Recognition of a DUF86 domain-containing protein by a nanobody

The target is a DUF86 domain-containing protein from Planctomycetota, or possibly one domain of it: MPRSEAQRLQDMRDACERIAGFLAGMDVDAFRADQRTIRAVLYDLVVLGEAAKGISPETRARFPHVPWKAVAGMKDVATHQYHGIMLELVWETVTVRVPELLRALT

The starting binder is a nanobody (VHH) of 114 residues: DVQLQESGGGLVQAGGSLRLSCAASGSDTDFFERGWWRQAPGKEREFVARITFVGVTTLADSVKGRFTISIDSAENTLALQMNRLKPEDTAVYYCFADNGNKYWGQGTQVTVSS

Backbone model:
Amino acid sequence: MPRSEAQRLQDMRDACERIAGFLAGMDVDAFRADQRTIRAVLYDLVVLGEAAKGISPETRARFPHVPWKAVAGMKDVATHQYHGIMLELVWETVTVRVPELLRALT
Amino acid sequence: DVQLQESGGGLVQAGGSLRLSCAASGSDTDFFERGWWRQAPGKEREFVARITFVGVTTLADSVKGRFTISIDSAENTLALQMNRLKPEDTAVYYCFADNGNKYWGQGTQVTVSS
């Protein structure tokens, strides 16, 4: 069965919550040293970006404060990995932008 | 490809007010956050204010209670209302925006005379 718009929105919320769970109690130094957490977070950034791309213009209009194009670009953060510089961008994305996104989608 | 254009700078007497605006144009103007930084002569660029896409604002301690940051989403325009201006607020004010890439405006001069 194809996923509905409601299911895609829930997939996005679930990914945000998983990311928050992976990062609980962690600072950036612990994150840098934890390759498993980094990979888990990068996967859920792809999930967020792909789900956001699948959201219709009508549904996007129901959440007008969400920067849908920028959210869809989160998959690019995950796929253009550069040592050090990209990890700082990943950290900012998942600790600042993802929690803001979760609030906007609930 | 995003361009940011500041306006509203000028000369004002201490105690006065100014309102800065920043218009965003280009192919990707949906931003996670926007804000203002300033640079006084001989000093490093310093943070002034930011606002995120969920409306959370942060202001530097030196401007709290005097400055207000806002967005007009219909016109995609960022604003900084500056009240009770002091000579130490004299600087070039830069608009900043972040959509995953970071963008800066060219700056607008604010001069506060005693």
């Amino acid at each position: 069965m194809p996923r509905s718009e409601a299911q895609r929105l829930q997939d996005m919320r679930d990914a945000c919550e998983r990311i928050a769970g992976f990062l609980a109690g962690m600072d950036v130094d612990a994150f840098r040293a934890d390759q498993r957490t980094i990979r888990a977070v990068l996967y859920d950034l792809v999930v967020l970006g792909e789900a956001a791309k699948g959201i219709s213009p009508e549904t996007r209009a129901r959440f007008p404060h969400v920067p849908w194009k920028a959210v869809a670009g989160m998959k690019d953060v995950a796929t253009h990995q550069y040592h050090g510089i990209m990890l700082e961008l990943v950290w900012e994305t998942v600790t600042v932008r993802v929690p803001e996104l979760l609030r906007a989608l609930t | 490809d995003v361009q940011l254009q500041e306006s509203g700078g000028g000369l004002v007497q201490a105690g006065g007010s100014l309102r800065l605006s920043c218009a965003a144009s280009g192919s990707d103007t949906d931003f996670f956050e926007r804000g203002w930084w300033r640079q006084a002569p001989g000093k490093e660029r310093e943070f002034v204010a930011r606002i995120t896409f969920v409306g959370v604002t942060t202001l530097a301690d030196s401007v709290k209670g005097r400055f207000t940051i806002s967005i007009d989403s219909a016109e995609n325009t960022l604003a900084l209302q500056m009240n009770r201006l002091k000579p130490e607020d004299t600087a070039v004010y830069y608009c900043f925006a972040d959509n995953g890439n970071k963008y800066w405006g060219q700056g607008t001069q604010v001069t506060v005379s005693s």

The site is mostly helical. A target loop, H65 to P67, leads into a helix bearing K69, A70, V71 and M74, while a later helical stretch supplies E92, R97, E100 and L101. Numbering is sequential along each chain and follows no antibody scheme. All structures and binding changes described here are computational predictions, unconfirmed by measurement.

In the starting design, binder F32 in CDR1 lies against target P67, A70, V71, M74 and R97, and binder S27, D28 and D30 meet target K69 or P67. In CDR2, binder T52, F53 and V54 gather around target E100, with F53 also reaching V66, P67 and L101. Binder E33 and D98 form salt bridges with target R97. Target E92 pairs with binder K102 but also lies near the like charge of binder D98. This design is the first running best, and every mutation is made in the binder.

Versus the running best, the design with F32R and F53Y is predicted to bind far worse. Both original rings touch target P67 and its nonpolar neighbors, whereas the mutant cannot be placed reliably on the target. A charge and a hydroxyl could each be costly on such a surface, but this design does not separate their effects.

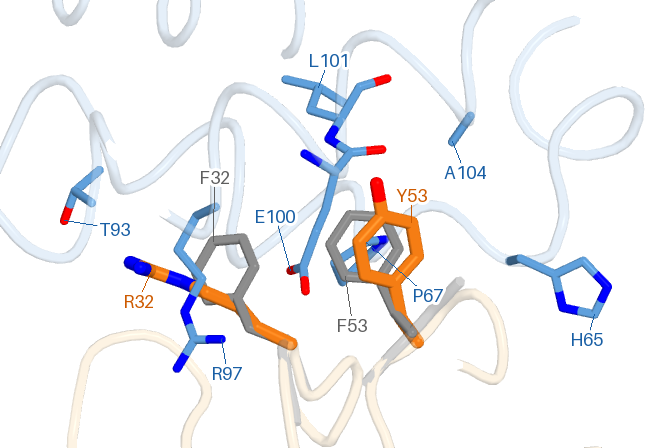
F32R and F53Y near target P67, R97, E100 and L101, with old side chains gray, new ones orange and target residues blue. Only one of the repeated predictions is pictured each time, with dashes for its possible hydrogen bonds; the text goes by what most predictions agree on, which may be fewer bonds.

Should T52V be made, recognition of the target is expected to deteriorate sharply. Binder T52 rests against target E100 and hydrogen-bonds to it. Valine has nearly the same shape but a methyl in place of the hydroxyl, so the loss of a polar group beside the carboxylate is a possible cause. No dependable model of the mutant complex is available to check this.

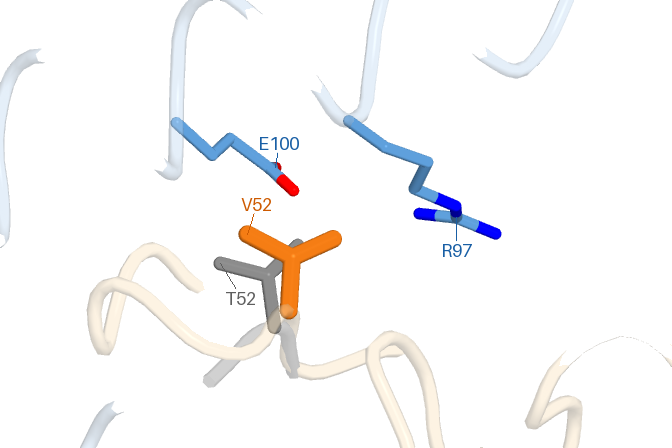
T52V beside target R97 and E100.

Engineered into the running best, the V54T mutation tightens predicted binding to the target. The valine sits against target E100, while the threonine only grazes E100 and A104, and binder T52 loses its hydrogen bond to E100. These contacts do not explain the gain. They do suggest that the hydrogen bond is dispensable here, so its loss may not be the whole story of T52V. V54T is carried forward.

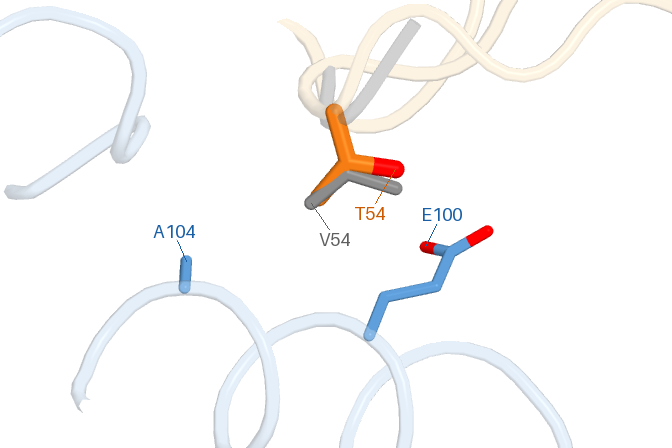
V54T with target E100 and A104.

As for F32L, the binder is predicted to hold the target much more loosely. The phenylalanine spans target P67, A70, V71, M74 and R97, and with leucine no clear binding arrangement emerges. Hydrophobicity alone appears insufficient, perhaps because a smaller, branched side chain cannot cover the same surface as a flat ring.

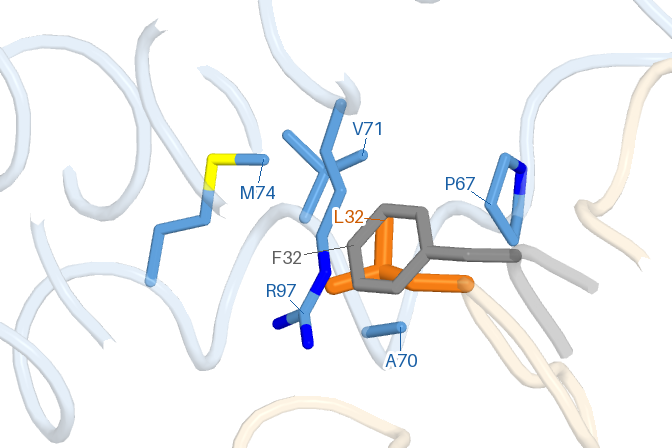
F32L among target P67, A70, V71, M74 and R97.

Compared with the running best, F32Y together with E33S gives far worse computed binding. Tyrosine keeps the ring but brings a hydroxyl to the largely nonpolar patch around target V71 and M74. Serine, short and neutral, cannot reproduce the salt bridge from binder E33 to target R97. Either change could be responsible, and the new contacts are uncertain.

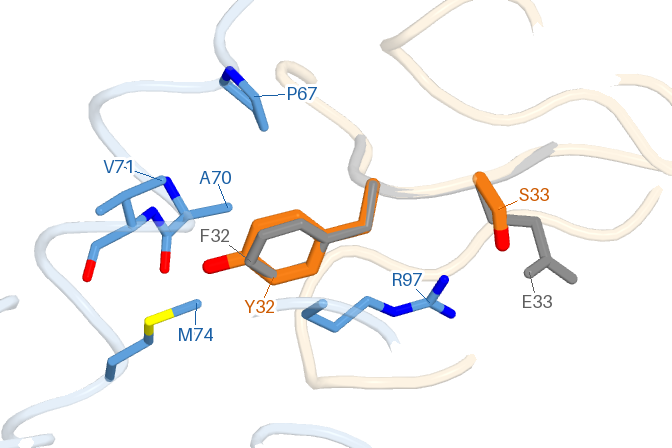
F32Y and E33S near target P67, V71, M74 and R97.

If F32P is made, modelled recognition deteriorates severely, and the binder has no well-defined position on the target. Proline lacks the reach of the aromatic ring that extends from target P67 to M74 and R97. It also restricts the backbone, so a distorted CDR1 may add to the cost of the missing ring.

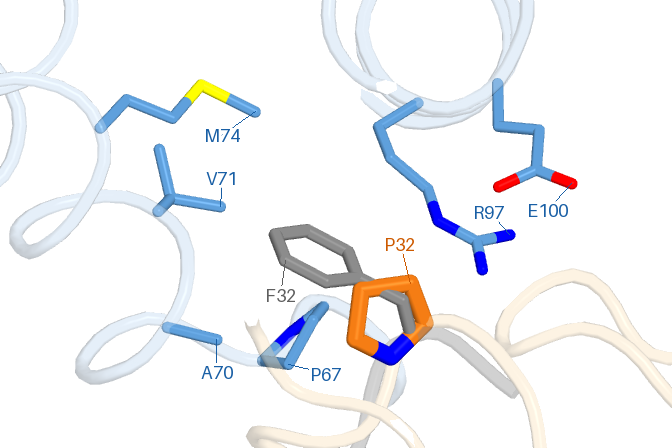
F32P facing target P67, A70, V71, M74 and R97.

Introduced together into the running best, T52F and F53S greatly loosen predicted binding. The pair in effect moves a CDR2 ring back by one residue, away from target V66 and P67 and into a position that touches only E100. The resulting complex is uncertain, but an uncovered nonpolar patch and crowding at the glutamate are both plausible.

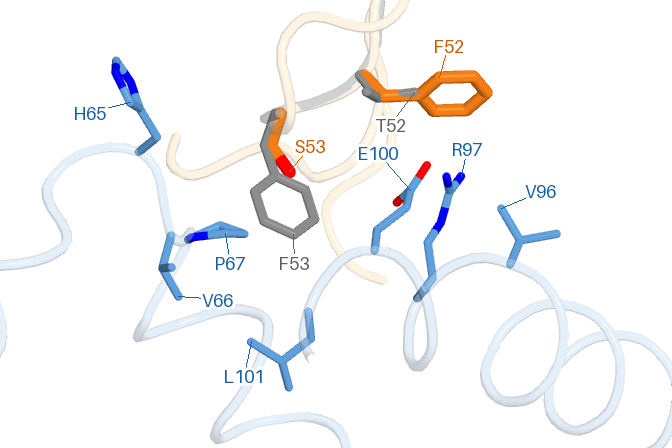
T52F and F53S with target V66, P67, R97 and E100.

With D30H and F53W, the binder is expected to grip the target far more loosely. Binder D30 and F53 both touch target P67, from CDR1 and CDR2 respectively, and neither replacement can be located with confidence. The larger indole may not fit between target V66, P67 and E100, although the exchange of aspartate for histidine could also contribute.

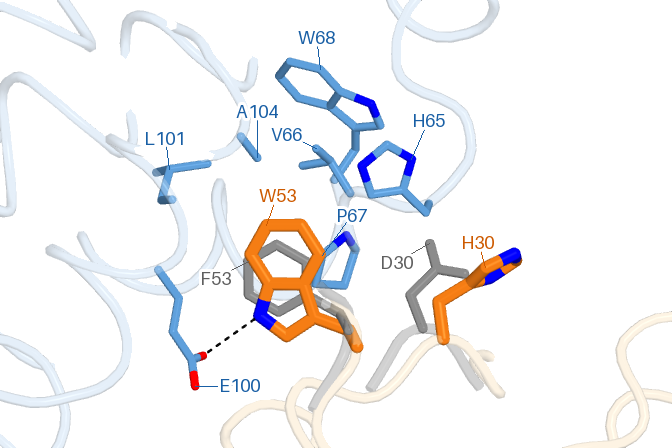
D30H and F53W around target V66, P67, W68 and E100.

Against the running best, the design with E33Y and T52K is computed to bind far worse. Tyrosine removes the charge that pairs binder E33 with target R97, and lysine puts a long chain where a compact threonine meets target E100. Lysine could in principle pair with that glutamate, but no reliable complex emerges, and the opposite charge does not rescue this combination.

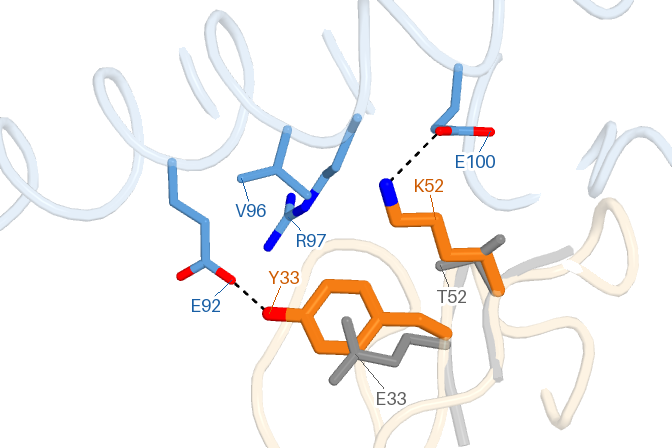
E33Y and T52K near target E92, V96, R97 and E100.

Should F53L be made, recognition is predicted to deteriorate, though less steeply than in the preceding design. The ring contacts target V66, P67 and E100, while the leucine's contacts cannot be established. Leucine may preserve some of the nonpolar character this patch needs without matching the breadth of phenylalanine.

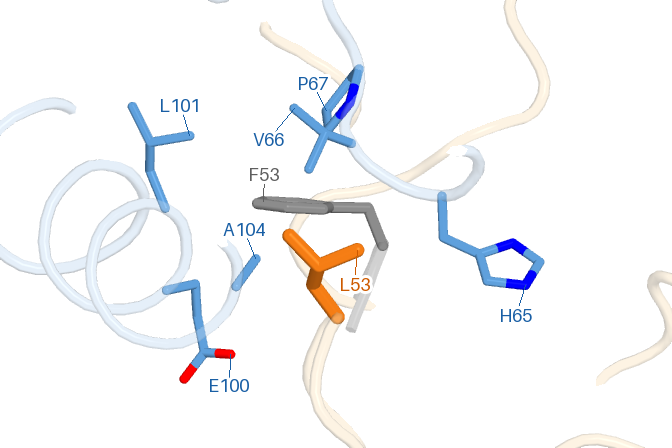
F53L beside target V66, P67, E100 and L101.

Built into the running best by itself, F53Y greatly weakens modelled binding and leaves the binder without a trustworthy placement. This mutation, seen earlier with F32R, adds only a hydroxyl to the ring lying against target V66, P67 and E100. A reasonable inference is that the tip of the ring has either no spare room or no partner for a polar group.

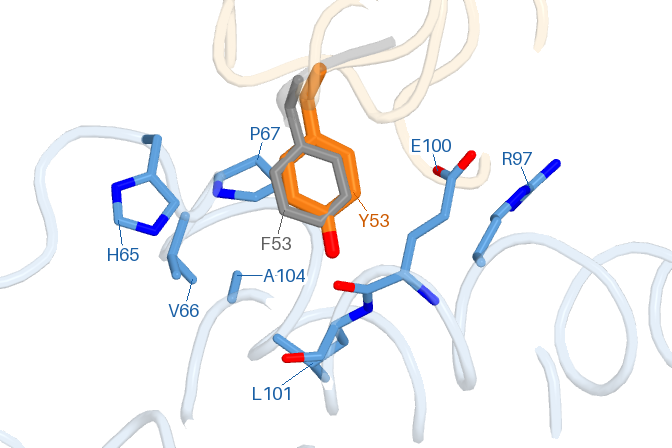
F53Y among target H65, V66, P67, E100 and L101.

In the case of D30I with T52D, the predicted hold on the target is much looser. Isoleucine replaces an acidic residue next to target P67, and aspartate brings a negative charge to the position adjoining target E100. Repulsion between the carboxylates is a plausible cause, but the new geometry is unresolved and neither mutation is tested alone.

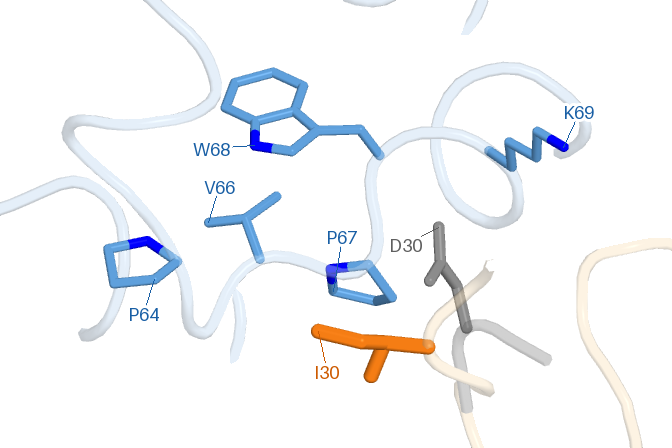
D30I near target P67, W68 and K69.

Versus the running best, the design with T52S and T54I is predicted to bind better. Binder S52 hydrogen-bonds to target E100, restoring the interaction lost with V54T. Binder I54 settles against target E100, R103 and A104, where threonine made only glancing contact with E100 and A104. A small hydroxyl donor seems to suit the carboxylate, and isoleucine can plausibly use the hydrocarbon portions of the charged side chains. The gain belongs to the pair, and both mutations are carried forward.

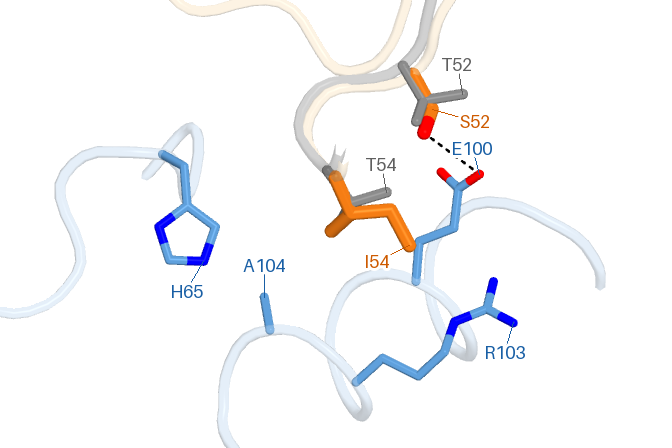
T52S and T54I with target E100, R103 and A104.

If S52Y is introduced, recognition is expected to fall off sharply. Serine hydrogen-bonds to target E100, whereas the tyrosine design yields no convincing complex. Both residues carry a hydroxyl, but tyrosine holds it at the far end of a bulky ring, which suggests that size and reach matter at this position.

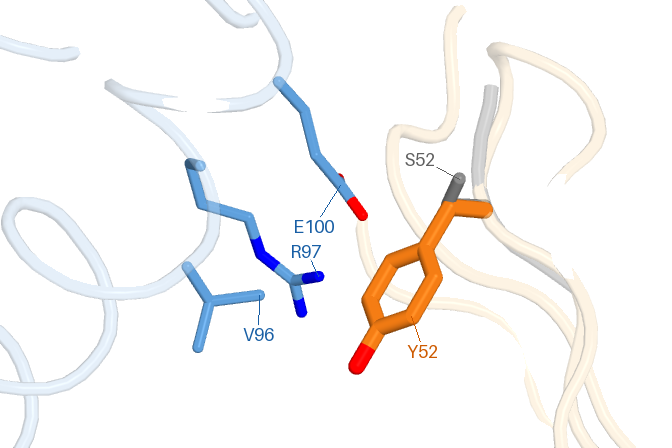
S52Y beside target V96, R97 and E100.

Engineered into the running best, the G100N mutation tightens computed binding. This CDR3 glycine has no steady contact with the target, but the asparagine hydrogen-bonds to the backbone of target A70 and lies against V77. The amide appears to add an attachment point on the helix that binder F32 already touches. G100N joins the running best.

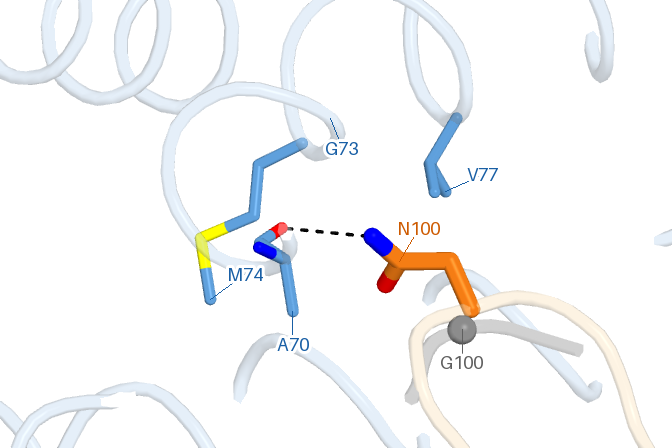
G100N near target A70, G73, M74 and V77.

As for V56R with N100F, the binder is predicted to hold the target about as well as the running best does. In CDR2, binder position 56 trades a faint contact with target R103 for a faint one with E100. Binder F100 gives up the hydrogen bond to target A70 and spreads over G73, M74, V77, L89 and T93. Elsewhere, binder D30 gains hydrogen bonds to the backbone of target W68 and K69, while binder K102 loses its salt bridge to target E92. The gains and losses may cancel, and neither mutation is kept.

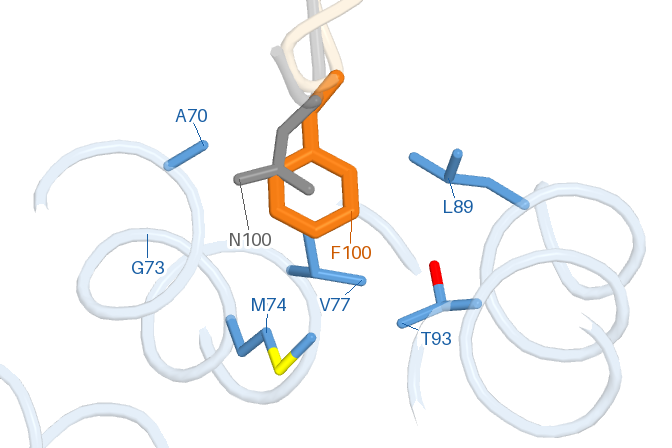
N100F among target G73, M74, V77, L89 and T93.

Relative to the running best, F31W with F53I gives far worse predicted binding. Binder F31 only brushes target P67, whereas F53 is seated against V66, P67, E100 and L101. The mutant's contacts cannot be assigned. Loss of the F53 ring would fit the other results at that position, though the added bulk of tryptophan in CDR1 may share the blame.

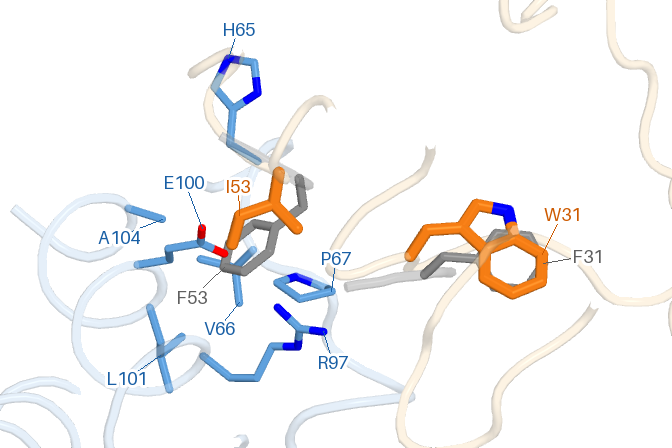
F31W and F53I near target V66, P67, E100 and L101.

The best design overall carries T52S, V54I (by way of threonine) and G100N. Its interface is modelled with confidence, and it is predicted to bind far better than the starting design. Its sequence is: DVQLQESGGGLVQAGGSLRLSCAASGSDTDFFERGWWRQAPGKEREFVARISFIGVTTLADSVKGRFTISIDSAENTLALQMNRLKPEDTAVYYCFADNNNKYWGQGTQVTVSS

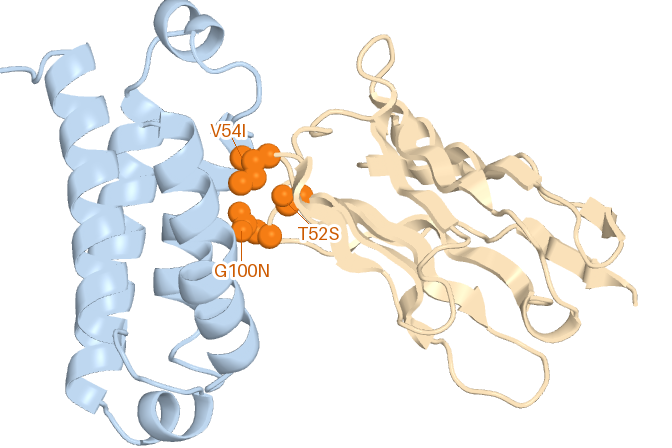
The whole final complex, with the target pale blue, the binder pale orange and the side chains that differ from the start as orange spheres.

For this target, the predictions favor two binder phenylalanines around target P67: F32 toward A70, V71, M74 and R97, and F53 toward V66, E100 and L101. Every design that replaces either has weaker predicted binding, even with single changes as conservative as F32L, F53L and F53Y. The best design also keeps the salt bridges from binder E33 and D98 to target R97 and from binder K102 to target E92, although no single mutation establishes their individual worth.

Around this core, the predictions favor a small hydroxyl-bearing residue at binder position 52, facing target E100, and the best combination tried is serine there with isoleucine at 54. Valine and tyrosine at 52 are disfavored, as are the double mutants that put phenylalanine or a charge there. At binder position 100, asparagine reaching the target backbone is preferred to glycine, and phenylalanine is tolerated, at least alongside V56R. Predicted affinity improves when both central rings stay in place and the neighboring CDR2 and CDR3 positions are adjusted.